Target, a lipocalin-like protein: MKNLLYIFAFALISCASSQINKIDNSDIVGTWNWTNTDGGFGNHIHKTPETLNKKIQLTLLKNYQFSISENGTLVSKGTYTLEMKKAIYSNKQERFIQLSDDQQLSGIVLSGIIRLVKPNTLEISDNNYDGLGSRFVKLN

Starting design, a 93-residue minibinder: SLAERIREMREFLRAALPRARAAFQASRAAPDAGSPEGQARIHAQRRMIQLLERMIHFLEVVLPVVERGEPISPEDQGYLGRFVALYEAIRAQ

In silico complex, binder last:
Amino acid sequence: MKNLLYIFAFALISCASSQINKIDNSDIVGTWNWTNTDGGFGNHIHKTPETLNKKIQLTLLKNYQFSISENGTLVSKGTYTLEMKKAIYSNKQERFIQLSDDQQLSGIVLSGIIRLVKPNTLEISDNNYDGLGSRFVKLN
Amino acid sequence: SLAERIREMREFLRAALPRARAAFQASRAAPDAGSPEGQARIHAQRRMIQLLERMIHFLEVVLPVVERGEPISPEDQGYLGRFVALYEAIRAQ
Repeated sequence: MKNLLYIFAFALISCASSQINKIDNSDIVGTWNWTNTDGGFGNHIHKTPETLNKKIQLTLLKNYQFSISENGTLVSKGTYTLEMKKAIYSNKQERFIQLSDDQQLSGIVLSGIIRLVKPNTLEISDNNYDGLGSRFVKLN
Repeated sequence: SLAERIREMREFLRAALPRARAAFQASRAAPDAGSPEGQARIHAQRRMIQLLERMIHFLEVVLPVVERGEPISPEDQGYLGRFVALYEAIRAQ
């Protein structure tokens, strides 16, 4: 009886000690085409590939690497992190993505609160009052 | 006039934006860019650039409406009032 308890406790400790404490990214893995950015003070900002005359792809990999292409040309790559942060608009803990290469792509939010708003639609929002939100559609 | 105040703010912010971008690029190129302190500075500079861009865009949208003497929404009046007050406080220094 006591030997079974020790075996059970050992198995639980072994499982716990082998866990990797990274936030699940399985739902955001893929290649995502930027479709629109909206927001700003008074909600006057509305950007699209047509208004900016550029096509942006964000690729997120399972191993927490990313790449960004602009009009088919690689413009940034590196790693990303996920952490739980309080989202201003929901007042709930949500995943926050941060890219290691903080290249400024005007009109596109690439670091912020990240979520799937539909199965093939990703949204990344900066976590500021009157901030911006960018939407991306999965291709392939 | 209100339009003159909006023009003054817009030009002040437009002048600040390239300096903020230059400081950001200098921080990214600095020897300490990989350090925690360097990264904190880079992130703060990015947030400042984003704020300046959003404020400039708002002023660019509302200025022609104000110049024509047309009404702006109560929400935009609120933002404009807060931005004017902030600008006046900065200028008083």

The site consists mostly of target loops. One carries F41, H44 and I45, which meet the binder's second and third helices. Another carries D102 and Q103, within reach of the first and second helices, and a further stretch offers the acidic D130 and, on a strand, L132. All structures and effects on binding described here are presumably sensible guesses from a structure prediction model, and none has been measured. Each step is compared with the reference, the best design up to that point.

Problem: What does D76H, in the binder's third helix, do to the starting design?

Solution: It is predicted to be very damaging. Binder D76 lies against target H44 and hydrogen bonds to it, whereas the histidine variant cannot be placed reliably on the target. A small carboxylate probably suits the H44 ring better than a bulkier, mostly neutral side chain does.

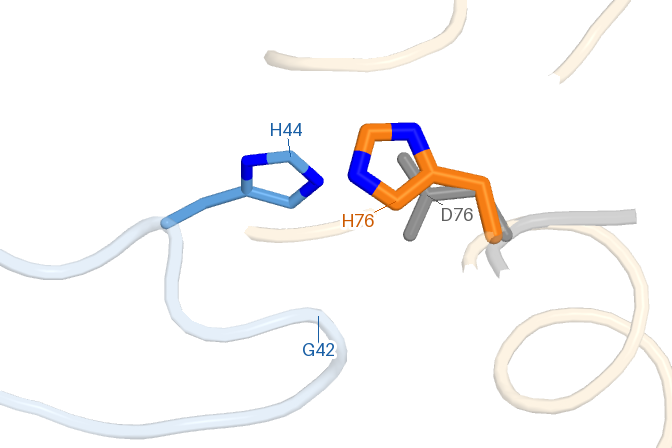
D76H overlaid on the reference pose, with the old side chain in gray, the new one in orange, and target G42 and H44 in blue. Each close-up shows one of several predicted models, with close polar atoms joined by dashes; the text counts only contacts that most of the models share.

Problem: How does L86H, farther along the same helix, compare?

Solution: It ranks far worse, and the starting design remains the reference. Binder L86 has no steady contact with the target here, yet histidine leaves the binding mode uncertain. The contacts do not explain this result.

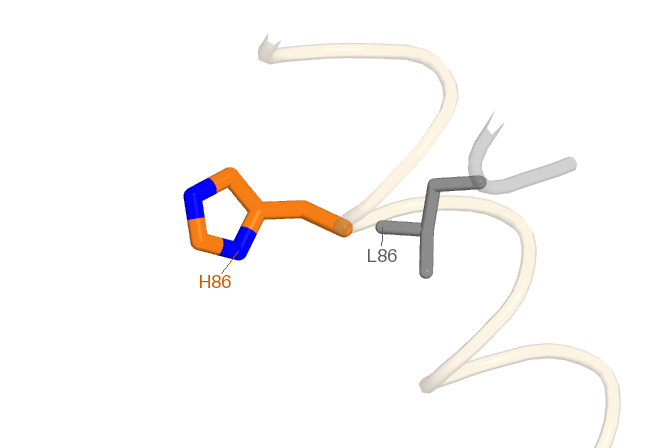
L86H overlaid on the reference pose, with no target residue near enough to be drawn.

Problem: What follows from F83V, also in the third helix?

Solution: The variant is predicted to bind much more tightly and becomes the reference. Valine packs against target F41, as phenylalanine did, but contacts appear elsewhere: binder F24 meets target Q104, binder R82 forms a salt bridge with target D130, and binder L86 reaches F41. The smaller hydrophobic side chain may let the helices settle closer around the target's ring.

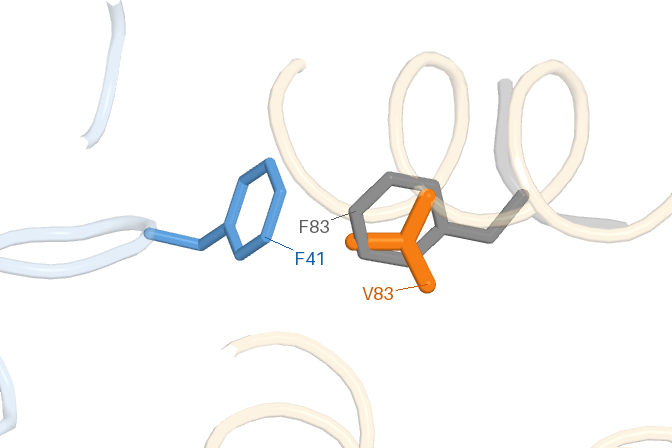
F83V beside target F41.

Problem: With V83 in place, what is the effect of F24M in the first helix?

Solution: It is predicted to destabilize the complex severely. The ring of binder F24 rests on target Q104, and with methionine no dependable arrangement emerges. A flexible chain may be a poor substitute for a broad, rigid face, either against the target or within the binder.

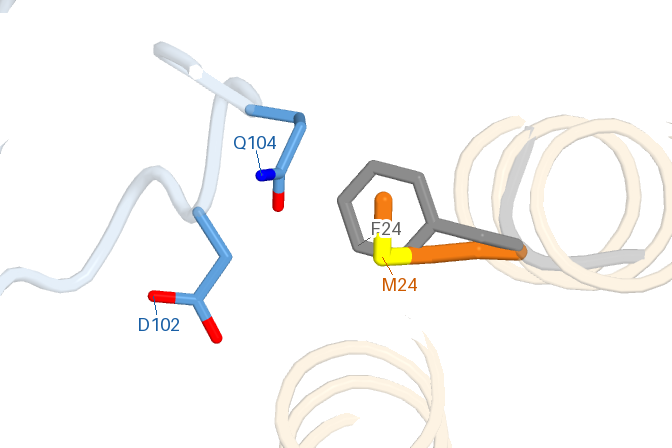
F24M superposed on the reference pose, near target D102 and Q104.

Problem: How does the binder respond to F58T in its second helix?

Solution: The substitution is computed to be highly unfavorable. Binder F58 touches both F41 and H44 of the target, while the threonine variant has no convincing placement. Threonine is probably too short and polar to span those rings, and it is also less suited to a helix.

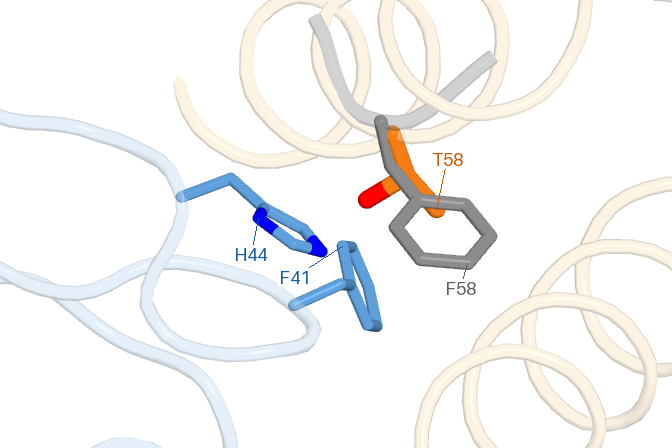
F58T laid onto the reference pose, with target F41 and H44.

Problem: What happens with D76N, which swaps an acid for its amide?

Solution: Much weaker binding is predicted. The pose in which binder D76 hydrogen bonds to target H44 is no longer reliably found. Asparagine keeps nearly the same shape, so together with D76H this suggests that the negative charge matters, beyond size or polarity alone.

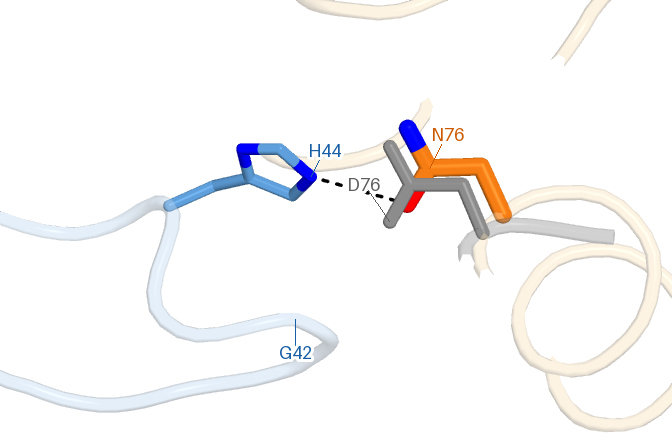
D76N near target G42 and H44.

Problem: Where does R46M, in the second helix, rank?

Solution: It ranks far below the reference. Binder R46 lies along target D102 and forms a salt bridge with it, whereas methionine only grazes target Q103. Binder H57 gains a hydrogen bond to the backbone of target H44, but this apparently cannot make up for the lost charge pair.

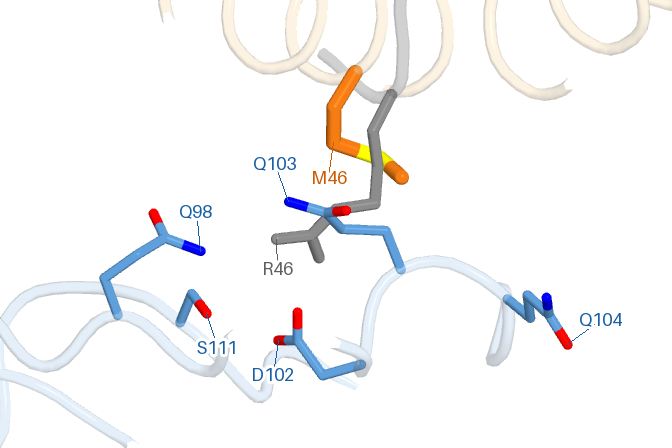
R46M among target Q98, D102, Q103 and Q104.

Problem: What comes of R21K+R46E+R54N+Y79R, spread over all three helices?

Solution: The combination is predicted to be very damaging. In the reference, binder R21 brushes target S106, R46 pairs with target D102, and Y79 covers target F41, G42 and D130. Binder R54 lies across target F41, I45, G131 and L132, with a salt bridge to D126 and a hydrogen bond to the D130 backbone. The variant has no trustworthy pose. Repulsion between binder E46 and target D102 is plausible, but no single substitution can be blamed.

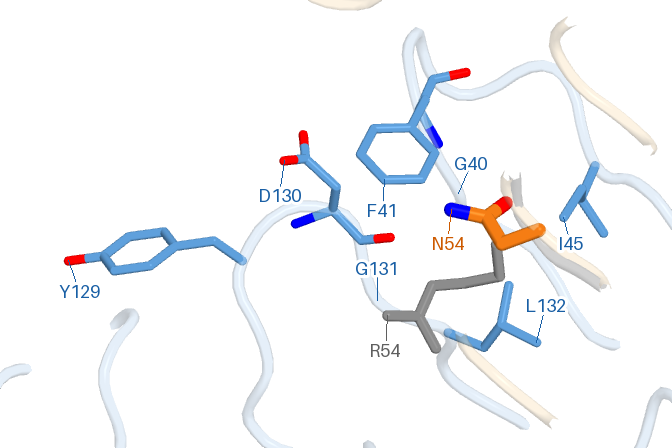
R54N overlaid on the reference pose, with target F41, I45, D130 and L132.

Problem: And what of R46A+H57Y+R82W+L86F, in the second and third helices?

Solution: This set is computed to be strongly unfavorable. It removes the arginines that pair with target D102 and D130. It also enlarges binder H57, which sits against target H44 and I45, and binder L86, which sits against target F41. The docking becomes uncertain, perhaps through lost charge, crowding or both.

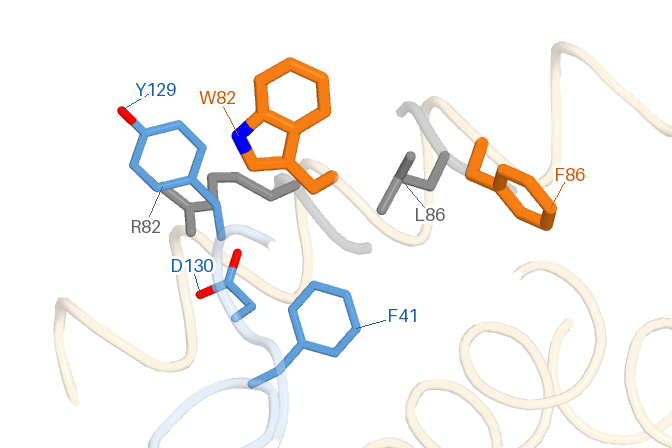
R82W and L86F superposed on the reference pose, with target F41, Y129 and D130.

Problem: How does M55L fare in the second helix?

Solution: It is predicted to bind far more weakly. Binder M55 is part of the hydrophobic surface around target F41, and with leucine the complex is poorly defined. Both residues are nonpolar, so shape is the likely issue: unbranched methionine may bend into a space that leucine cannot fit.

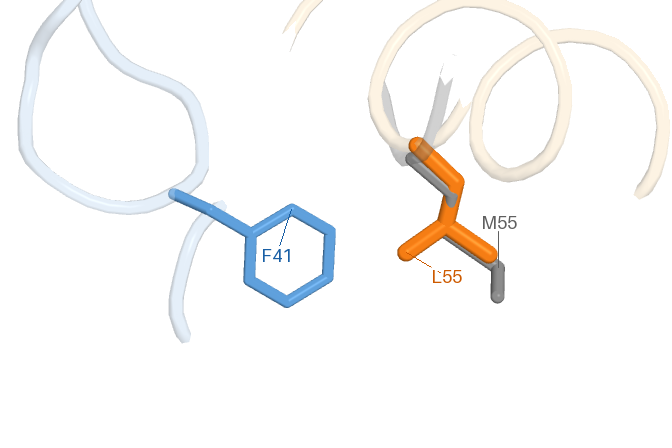
M55L laid onto the reference pose, beside target F41.

Problem: What does R54F do, one position earlier?

Solution: It is predicted to destabilize the complex greatly. Binder R54 combines packing around target F41 and L132 with polar bonds to target D126 and the D130 backbone. Phenylalanine can make neither bond, and the variant finds no reliable position. A rigid, wholly nonpolar ring may fit badly on this partly polar surface.

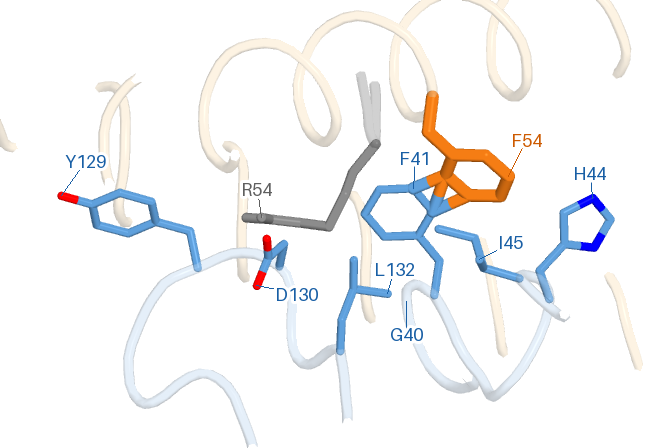
R54F with target F41, H44, I45, D130 and L132.

Problem: What is the result of Y79A in the third helix?

Solution: It is predicted to be advantageous, and the reference now carries F83V+Y79A. Tyrosine reached target F41, G42 and D130, while alanine keeps only the contact with F41. As at binder position 83, trimming a ring may give the target loop room to settle, even though the new side chain touches less of it.

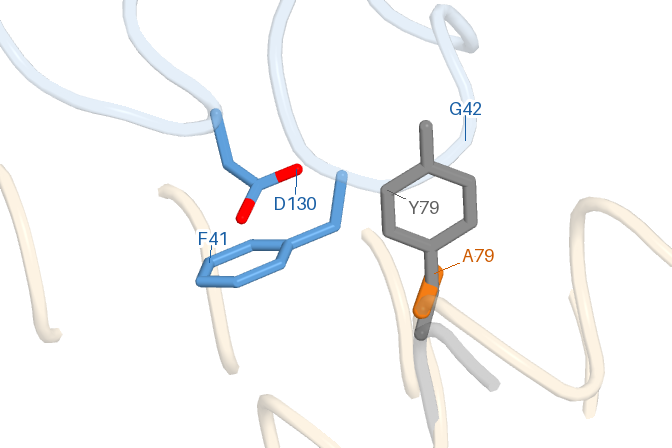
Y79A with target F41, G42 and D130.

Problem: How does I42R, in the second helix, affect this reference?

Solution: It is predicted to be tolerated, ranking about the same, and is not kept. Neither side chain holds a steady contact with the target. Neighboring binder H43 loses its hydrogen bond to target D102, with no evident net cost.

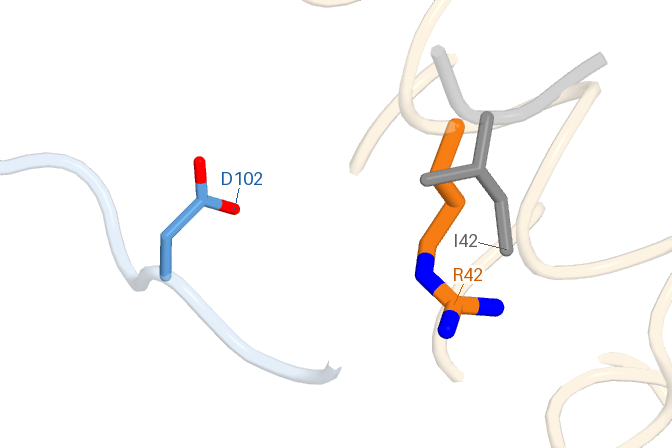
I42R near target D102.

Problem: What changes with L51M, in the same helix?

Solution: Predicted binding is essentially unchanged, and the reference stays. Binder L51 touches target F41, whereas methionine has no lasting partner. Meanwhile binder H43 gains a hydrogen bond to target Q98, and binder R46 meets target Q103. These gains may offset the lost packing.

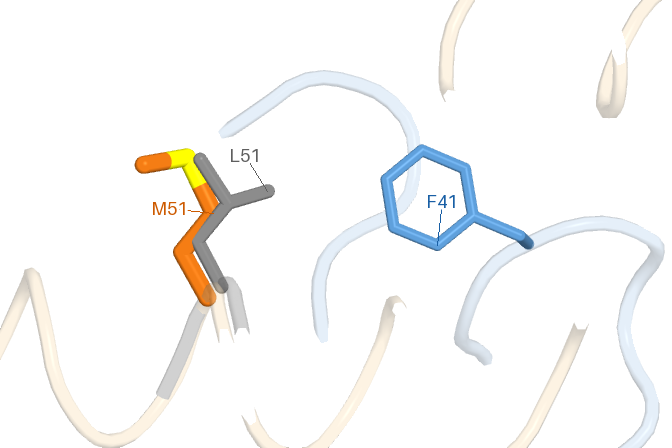
L51M near target F41.

Problem: How does Q39K+H43R+R54N+L86H, in the second and third helices, compare?

Solution: It is predicted to stabilize the complex, and all four substitutions pass into the reference. Binder R43 keeps the packing that histidine had against target Q98 and replaces a hydrogen bond to D102 with a salt bridge. Binder K39 gives up a faint contact with target S100. Binder N54 loses arginine's links to target D126, D130, G131 and L132 but sits against F41 and I45, and binder H86 stays on F41. Elsewhere, binder Q50 reaches target L132, while binder E53 and H57 hydrogen bond to target S106 and the H44 backbone, respectively.

The new charge pair may help, but the credit belongs to the set. R54N and L86H both appeared earlier in variants that ranked far worse, so the residues accompanying them seem to matter.

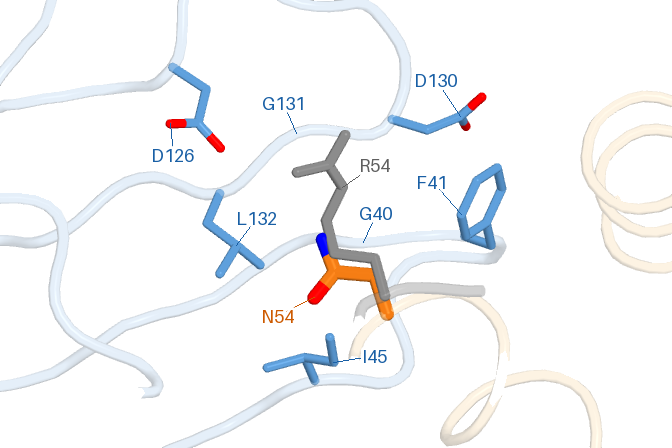
R54N with target F41, I45, D126, D130 and L132.

Problem: What does the charge reversal R43E do in the second helix?

Solution: It ranks worse. Binder R43 engaged target Q98 and D102, whereas glutamate forms a salt bridge with target K85. The contacts just gained by binder Q50, E53 and H57 also disappear. An acid here probably avoids D102 and shifts the binder to a poorer fit.

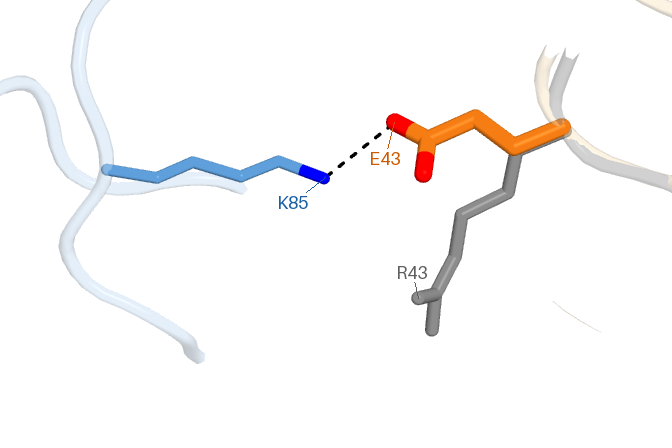
R43E with target K85, the earlier binder laid onto the new pose.

Problem: What is the effect of F58P, farther along that helix?

Solution: It is computed to be very unfavorable. The binder loses the ring that lay against target F41 and H44, and its placement becomes doubtful. Proline may also distort the helix, though the similar result with threonine points to the missing ring as a shared cause.

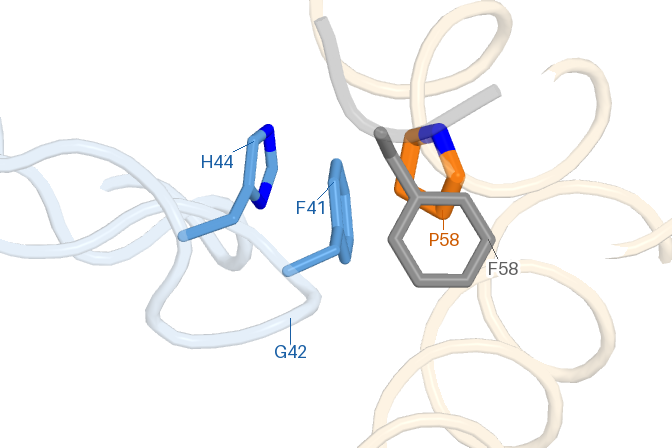
F58P with target F41, G42 and H44.

Problem: How does I42R fare now that its neighbor is R43?

Solution: It is again predicted to be neutral and is not carried forward. Binder position 42 still makes no steady contact with either side chain. A salt bridge between binder R28 and target D101 is lost, which suggests that this pair contributes little.

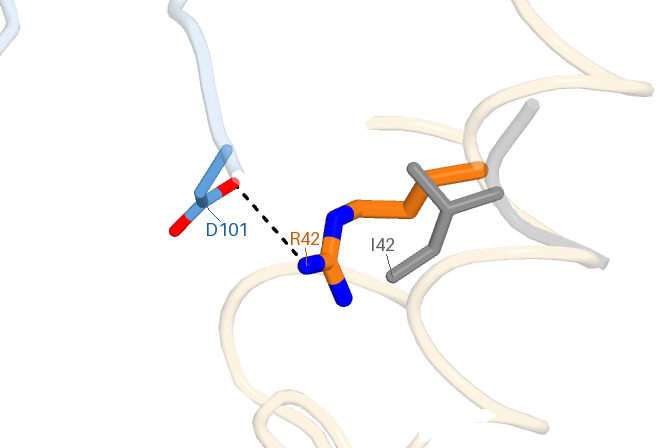
I42R near target D101.

The best design overall is Q39K+H43R+R54N+Y79A+F83V+L86H. It ranks far better than the start, and its interface is predicted with confidence.

Its sequence: SLAERIREMREFLRAALPRARAAFQASRAAPDAGSPEGKARIRAQRRMIQLLENMIHFLEVVLPVVERGEPISPEDQGALGRVVAHYEAIRAQ

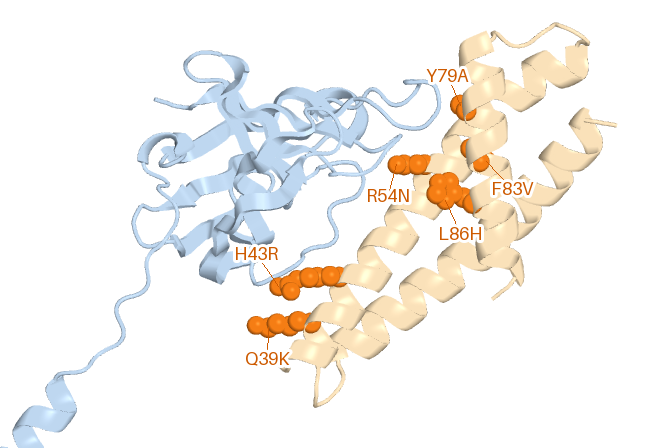
The whole final complex, with the target in pale blue, the binder in pale orange, and side chains that differ from the start as orange spheres.

What, then, does this target want from a binder? The predictions favor a closely fitted, mostly hydrophobic cradle for target F41, formed by binder positions 51, 54, 55, 58, 79, 83 and 86. They prefer phenylalanine at 58 and flexible methionine at 55, but small side chains at 79 and 83, where alanine and valine outrank aromatic rings. Position 51 accepts leucine or methionine. Position 54 suits a polar residue that can also pack, although asparagine there, like histidine at 86, is supported only as part of one combination.

Around that cradle, the predictions favor aspartate at binder 76 for target H44, phenylalanine at 24 for target Q104, and arginines at 43 and 46 for target D102. Binder R82 pairs with target D130 and binder H57 meets target H44 and I45, though neither was varied alone. The changes to avoid, as modelled, are removing the charge at 46 or 76, placing an acid at 43, replacing the ring at 24 or 58, branching the side chain at 55, and putting phenylalanine at 54.